# Fitting an antibody to a CARD domain-containing protein

The target, a CARD domain-containing protein from Oryzias melastigma (possibly just one domain of it): MKDHEQQNSSLHTEKLRRKRLAFIEKVSHPTLNTLLLKMCQCGVITSSEEENIRAENHRSERARLLWDTVTNKGASSILIEKLKDEDEFCFEYLILNCSQF

The starting antibody Fv: VH: DVQLQESGPSLVKPSQTLSLTCSVTGDSVTSRGWSWIRKFPGNRLEYMGYVSPSGRTYYNPSLKSRISITRDTSKNQYYLDLNSVTTEDTATYYCANFSGRYWGQGTLVTVSA VL: DIVLTQSPATLSVTPGNSVSLSCRASQSVGLFLHWYQQKSHESPRLLIKAASRLMSGIPSRFSGSGSGTDFTLSINSVETEDFGMYFCQQSYMRIATFGGGTKLEIK

All structures and binding outcomes here are computed predictions, and none comes from an experiment. Antibody residues carry H: for the heavy chain or L: for the light chain, while target residues have no prefix. Numbering runs sequentially along each chain.

The site includes an acidic stretch, Asp85 to Glu88, followed by a helical surface bearing Phe89, Glu92, Tyr93 and Leu96. A separate segment, from Glu25 to Thr34, lies alongside. In the starting model, the heavy chain covers much of the acidic stretch, and the light chain reaches Asp87, Lys26 and the helical surface. Each variant is compared with the parent sequence, meaning the best design up to that point.

## The acidic stretch from Asp85 to Glu88

What happens with H:p.Tyr50Phe + H:p.Ser52Leu + H:p.Tyr58Trp + L:p.Met93Gly?

Prediction: A large loss in predicted binding. In the parent sequence, H:Tyr50 hydrogen-bonds to Asp87, H:Ser52 to the backbone of Asp85 and Glu86, and H:Tyr58 to the backbone of Glu86. L:Met93 only grazes Lys26 and Phe89. Stripping hydroxyls from CDR-H2 may leave this polar surface without partners, but the variant cannot be placed reliably on the target, so its contacts are unknown.

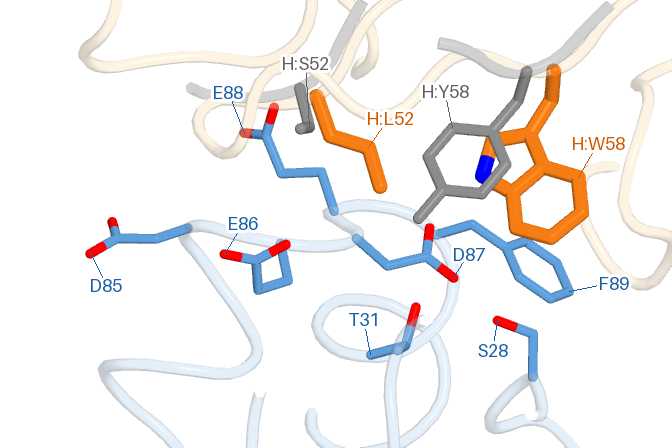
H:p.Ser52Leu + H:p.Tyr58Trp overlaid on the parent pose, with old side chains in gray, new ones in orange and target residues, including Asp85, Glu86 and Asp87, in blue. These views use one predicted model apiece and draw its polar contacts as dashes; only those that persist from model to model count as bonds in the text.

How does H:p.Phe98Lys + L:p.Arg94Ile fare?

Prediction: It is predicted to bind far worse. H:Phe98 in CDR-H3 normally rests against Glu88, Phe89 and Glu92. L:Arg94 in CDR-L3 forms a salt bridge with Asp87, hydrogen-bonds to the Lys26 backbone and leans on Phe89. No dependable pose emerges, but lysine lacks the flat ring and isoleucine lacks the charge, so either mutation could be responsible.

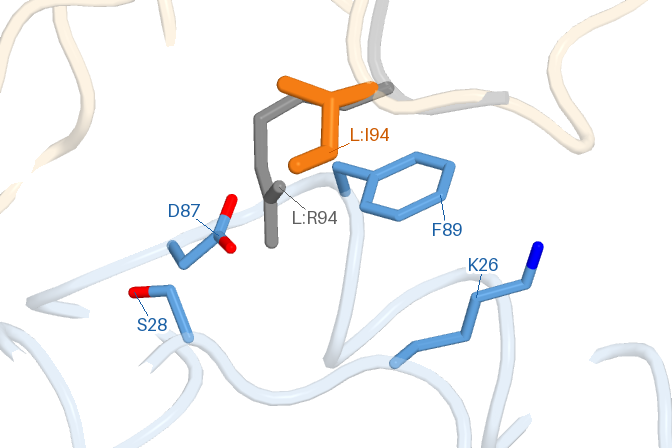
L:p.Arg94Ile overlaid on the parent pose beside Lys26, Asp87 and Phe89.

What does H:p.Tyr50Asn + H:p.Pro53Tyr + H:p.Tyr58Lys + L:p.Lys49Arg do?

Prediction: The result is a large predicted loss. The variant replaces both tyrosines beside Asp87, the proline lying against Asp85, and the framework lysine that pairs with Glu92. Arginine keeps that last charge, which makes the reshaped CDR-H2 a likelier cause, though the new arrangement is too uncertain to tell.

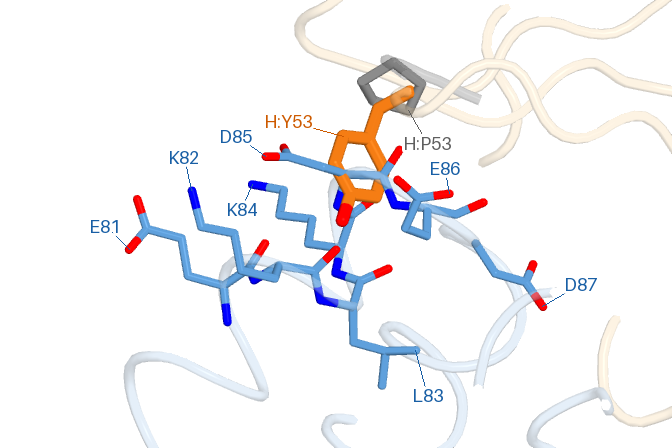
H:p.Pro53Tyr superimposed on the parent pose near Lys84, Asp85 and Glu86.

What about H:p.Gly33Tyr, in CDR-H1?

Prediction: This variant is predicted to bind much worse. The backbone of H:Gly33 comes close enough to hydrogen-bond to Glu88. With no trustworthy pose for the variant, the reason is an inference: a bulky ring probably does not fit where glycine has only a hydrogen.

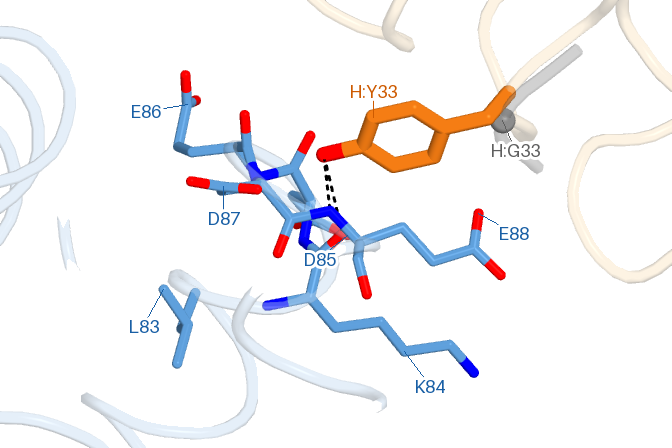
H:p.Gly33Tyr with the target stretch from Leu83 to Glu88.

How does H:p.Pro53Arg, in CDR-H2, compare?

Prediction: A predicted gain. Where proline simply lies against Asp85, arginine adds a salt bridge and a backbone-to-backbone hydrogen bond with it, and also touches Lys84 and Glu88. Pairing with the acid apparently outweighs the nearby positive charge of Lys84. H:Arg53 becomes part of the parent sequence.

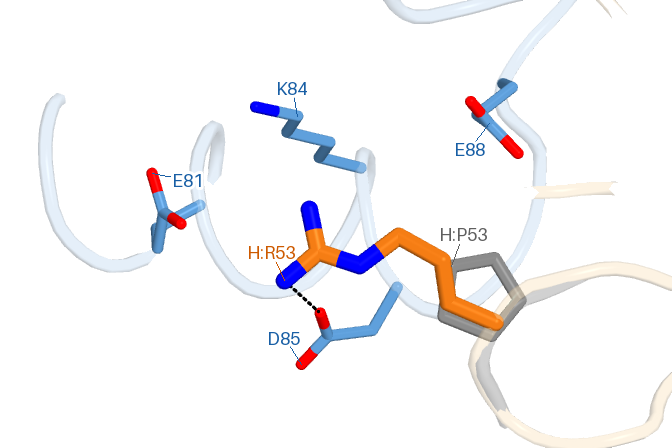
H:p.Pro53Arg among Glu81, Lys84, Asp85 and Glu88.

## CDR-L3 beside Glu92 and Tyr93

What follows from L:p.Tyr92Asp?

Prediction: Predicted binding is about unchanged. The tyrosine's hydrogen bond to Glu25 goes, and its packing against Tyr93 gives way to a hydrogen bond from aspartate to that residue. The backbone bond to Lys26 survives. The exchange seems roughly even, and the parent sequence keeps L:Tyr92.

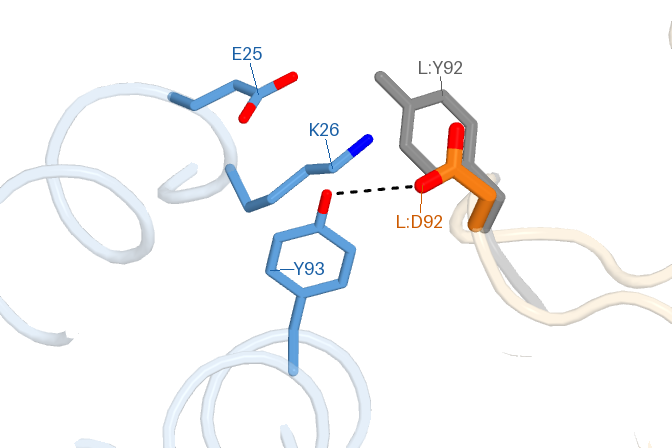
L:p.Tyr92Asp beside Glu25, Lys26 and Tyr93.

What is the effect of L:p.Ser91Arg?

Prediction: There is no clear predicted change. Serine only brushes Phe89, whereas arginine reaches Glu92 and forms a salt bridge. Meanwhile H:Phe98 stops packing against Glu92, so one contact may merely displace another. The mutation is not carried forward.

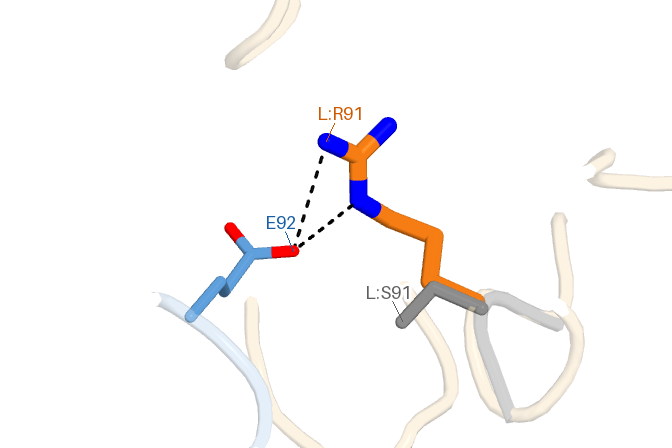
L:p.Ser91Arg and the target's Glu92.

## CDR-H2 and the light-chain loops

Where does H:p.Arg53Lys + H:p.Arg56Gly + L:p.Leu31Phe + L:p.Arg94Ile lead?

Prediction: To a large predicted loss. In the parent sequence, H:Arg56 pairs with Glu86, hydrogen-bonds to Thr34 and lies against Pro30, while L:Leu31 touches Gln100. Lysine preserves the charge facing Asp85, but glycine and isoleucine remove the charges facing Glu86 and Asp87. Losing these together is a plausible cause, although there is no reliable complex to check it against.

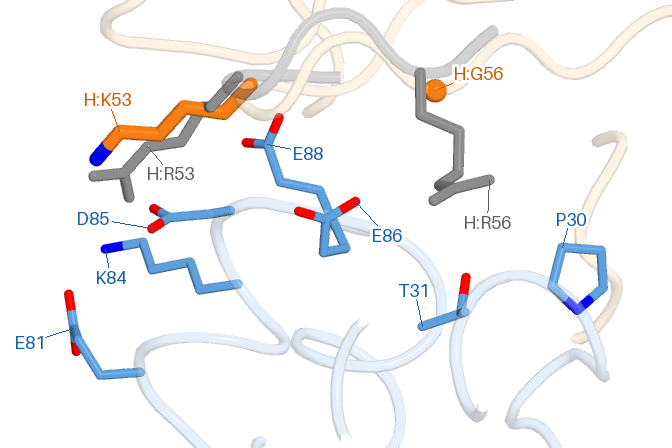
H:p.Arg53Lys + H:p.Arg56Gly laid over the parent pose near Pro30, Asp85 and Glu86.

How about H:p.Arg53Tyr + L:p.Leu31His + L:p.Ser91Met + L:p.Met93Val?

Prediction: The combination is predicted to bind far worse. Tyrosine cannot reproduce the salt bridge from H:Arg53 to Asp85. The light-chain mutations alter the residue against Gln100 and two CDR-L3 residues that hardly reach the target. The variant's placement is uncertain, and the mutations' effects cannot be separated.

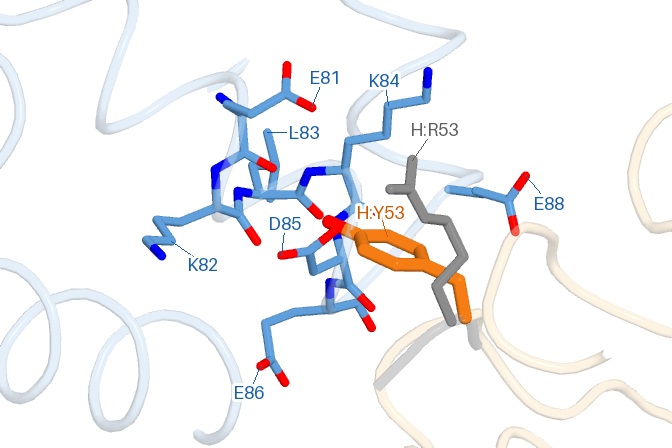
H:p.Arg53Tyr laid over the parent pose beside Lys84, Asp85 and Glu88.

## Around Asp87 and Phe89

What comes of H:p.Arg32Asp + H:p.Tyr50Asn + H:p.Ser52Gly + L:p.Arg94Gln?

Prediction: A predicted loss. L:Gln94 still rests on Phe89 but gives up arginine's links to Asp87 and Lys26. H:Asn50 also fails to reach Asp87, and H:Gly52 lacks serine's bonds to the target backbone. H:Asp32, like the arginine it replaces, only skims Glu88. Nearby backbone hydrogen bonds rearrange, but the new ones seem not to offset the loss of partners for Asp87.

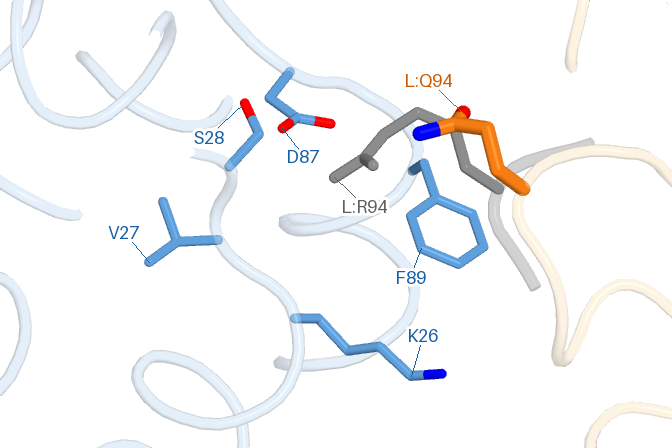
L:p.Arg94Gln near Lys26, Asp87 and Phe89.

And what of H:p.Arg32His + L:p.Arg94Val?

Prediction: The predicted loss is large. H:His32 remains at the fringe of Glu88. L:Val94 keeps the Phe89 contact without the salt bridge to Asp87 or the bond to Lys26, and H:Tyr50 and H:Ser52 lose contacts too. The contacts point toward L:Arg94, suggesting that hydrophobic packing alone cannot replace its charged tip, though the histidine may contribute.

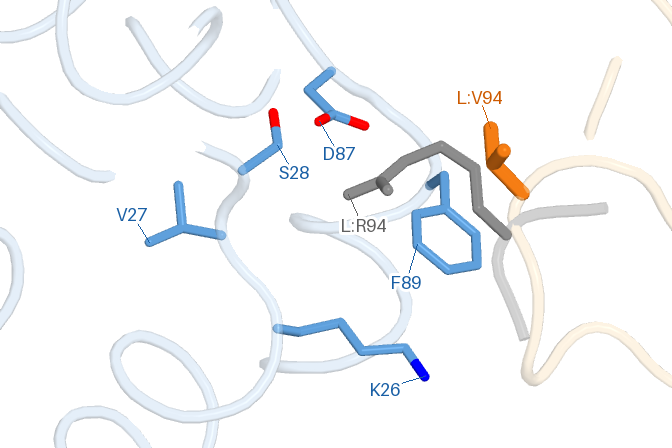
L:p.Arg94Val with Lys26, Ser28, Asp87 and Phe89.

## CDR-H2 and the surface from Glu92 to Gln100

How does H:p.Tyr50Arg + H:p.Ser99Gly + L:p.Leu31Pro + L:p.Phe32Arg perform?

Prediction: It is predicted to bind much worse. In CDR-L1, L:Pro31 still touches Gln100, and L:Arg32 retains the packing against Tyr93, Leu96 and Asn97 while adding hydrogen bonds to Asn97 and the Tyr93 backbone. H:Gly99, like serine, scarcely meets Glu92. However, H:Arg50 loses tyrosine's bond to Asp87, and H:Ser52 lets go of Asp85 and Glu86. Extra positive charge is apparently not enough, even at an acidic site: neither new arginine forms a salt bridge.

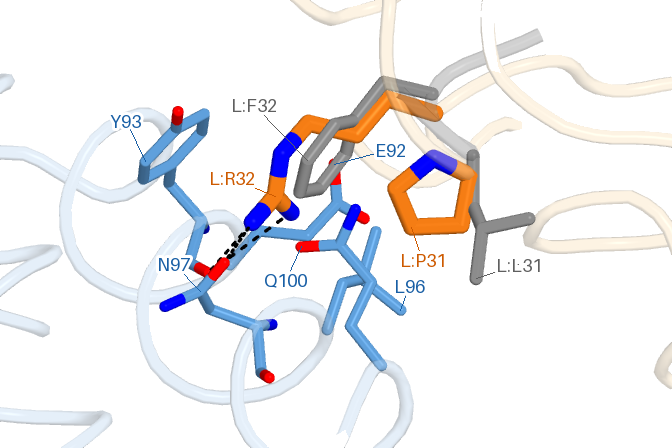
L:p.Leu31Pro + L:p.Phe32Arg beside Tyr93, Leu96, Asn97 and Gln100.

What does H:p.Ser54Asn bring?

Prediction: Predicted binding stays about level. Serine contacts both Asp85 and Glu86, while asparagine hydrogen-bonds to the side chain and backbone of Glu86. H:Tyr50 and H:Ser52 lose their hydrogen bonds to the target without evident cost, so those bonds alone probably do not explain the earlier losses. The parent sequence keeps H:Ser54.

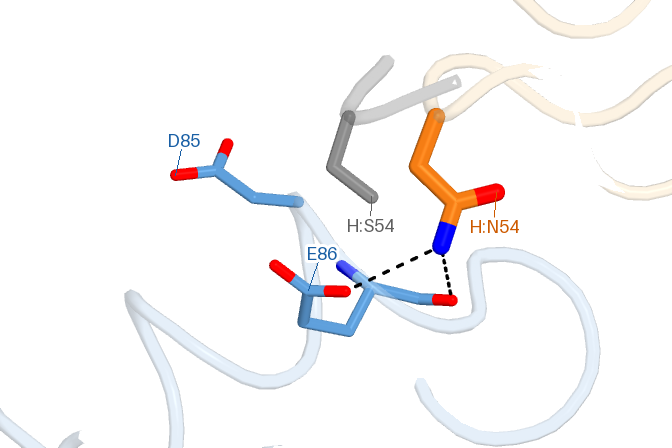
H:p.Ser54Asn next to Asp85 and Glu86.

What happens with H:p.Arg32Gln + H:p.Arg56Tyr + H:p.Ser99Arg + L:p.Met93Gln?

Prediction: This variant is predicted to bind better. H:Arg99 in CDR-H3 turns a glancing contact with Glu92 into a salt bridge. H:Tyr56 gives up the bridge to Glu86 but keeps the packing against Pro30 and the hydrogen bond to Thr34. Both glutamines remain peripheral. Elsewhere, H:Arg53 gains a backbone bond to Glu88 and H:Ser54 engages Glu86 more closely, while H:Tyr50 and H:Ser52 lose hydrogen bonds.

The new salt bridge and the ring against proline are both plausible contributors, but neither is tested alone. All four mutations enter the parent sequence.

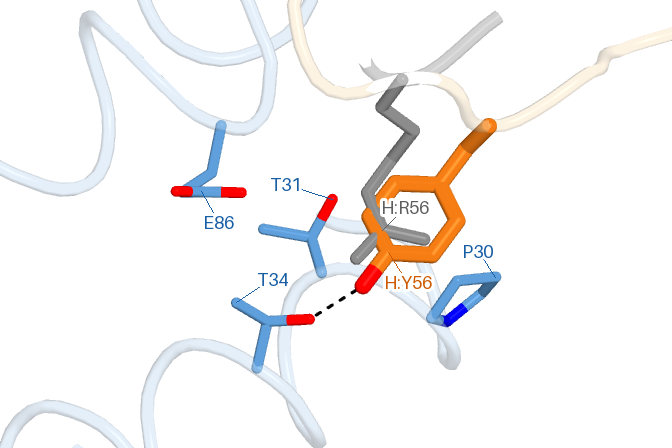
H:p.Arg56Tyr near Pro30, Thr31, Thr34 and Glu86.

How does H:p.Ser52Gly + L:p.Ala50Phe fare?

Prediction: The pair gives a predicted gain. L:Ala50 in CDR-L2 has no lasting contact with the target, whereas phenylalanine reaches Glu92 and Leu96. H:Ser52 by now only grazes Glu88, as does glycine, and the H:Gly33 backbone bond to Glu88 disappears. Covering Leu96 and the carbon chain of Glu92 with a ring is the likelier explanation, although the glycine may matter too. Both mutations are carried forward.

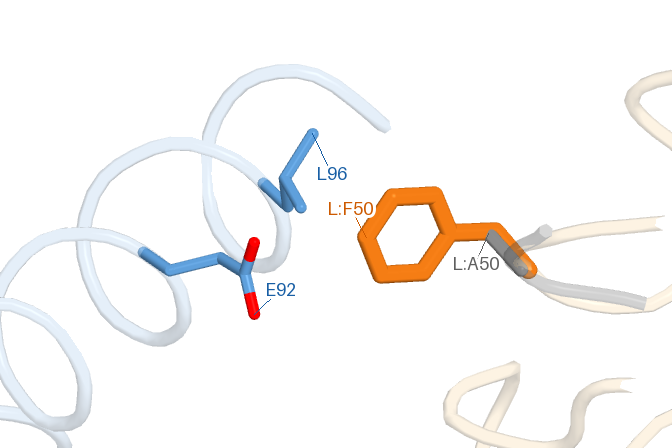
L:p.Ala50Phe with Glu92 and Leu96.

What is the effect of H:p.Tyr58Asn?

Prediction: A large predicted loss. In the current parent sequence, H:Tyr58 lies against Ser28 and hydrogen-bonds to it. The shorter asparagine makes no consistent contact, and H:Ser54 stops packing against Glu86, although H:Gly33 and H:Arg53 regain contacts with Glu88. The ring and its hydroxyl probably help seat CDR-H2, which also fits the losses in the combinations containing tryptophan or lysine here. Tyrosine stays.

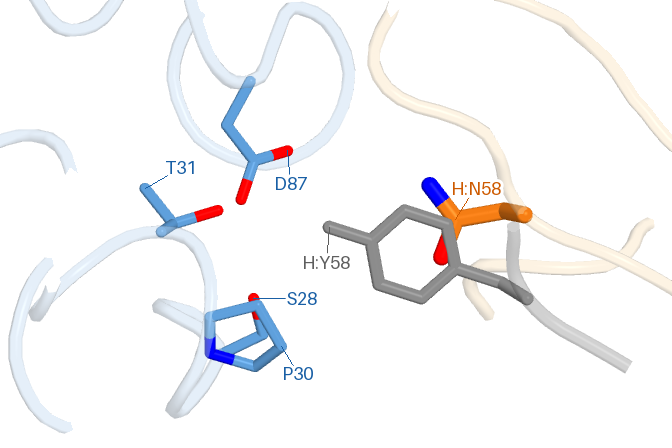
H:p.Tyr58Asn near Ser28, Pro30, Thr31 and Asp87.

## The whole interface

The best design overall carries H:p.Arg32Gln + H:p.Ser52Gly + H:p.Pro53Arg + H:p.Arg56Tyr + H:p.Ser99Arg + L:p.Ala50Phe + L:p.Met93Gln. It is predicted to bind far better than the starting antibody, and its interface is modelled with confidence.

Its sequence: VH: DVQLQESGPSLVKPSQTLSLTCSVTGDSVTSQGWSWIRKFPGNRLEYMGYVGRSGYTYYNPSLKSRISITRDTSKNQYYLDLNSVTTEDTATYYCANFRGRYWGQGTLVTVSA VL: DIVLTQSPATLSVTPGNSVSLSCRASQSVGLFLHWYQQKSHESPRLLIKFASRLMSGIPSRFSGSGSGTDFTLSINSVETEDFGMYFCQQSYQRIATFGGGTKLEIK

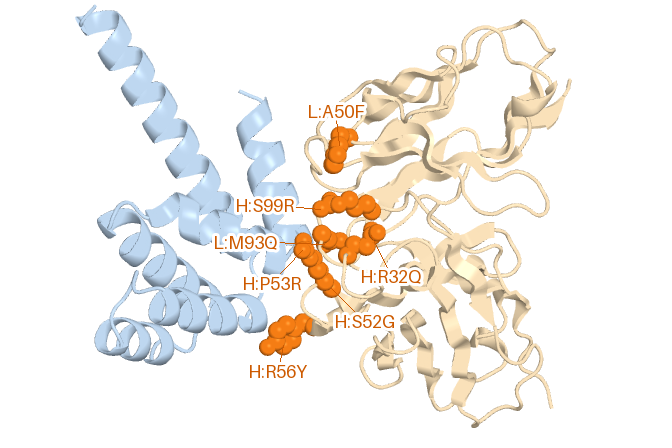
The final complex, with the target in pale blue, the antibody in pale orange and side chains that differ from the start as orange spheres.

For this target, the predictions favor arginines placed to meet particular acids: H:Arg53 at Asp85, L:Arg94 at Asp87 and H:Arg99 at Glu92. Only the first is supported by a single mutation. H:Arg99 arrives in a group, and every replacement of L:Arg94 comes with a predicted loss, always alongside other changes.

Around those salt bridges, the favored design uses aromatic rings. H:Tyr58 at Ser28 has the most direct support, joined by H:Tyr56 on Pro30, H:Phe98 on Glu88 and Phe89, and L:Phe32 and L:Phe50 around Leu96. There is some freedom at H:Ser54, L:Ser91 and L:Tyr92, which tolerate asparagine, arginine and aspartate respectively.

The predictions argue against a bulky residue at H:Gly33, a short one at H:Tyr58 and an uncharged one at L:Arg94. They also suggest keeping H:Tyr50, since every combination replacing it is predicted to bind worse, even though its hydrogen bond appears dispensable. New positive charge looks most useful where it reaches an acid and leaves the neighboring rings in place.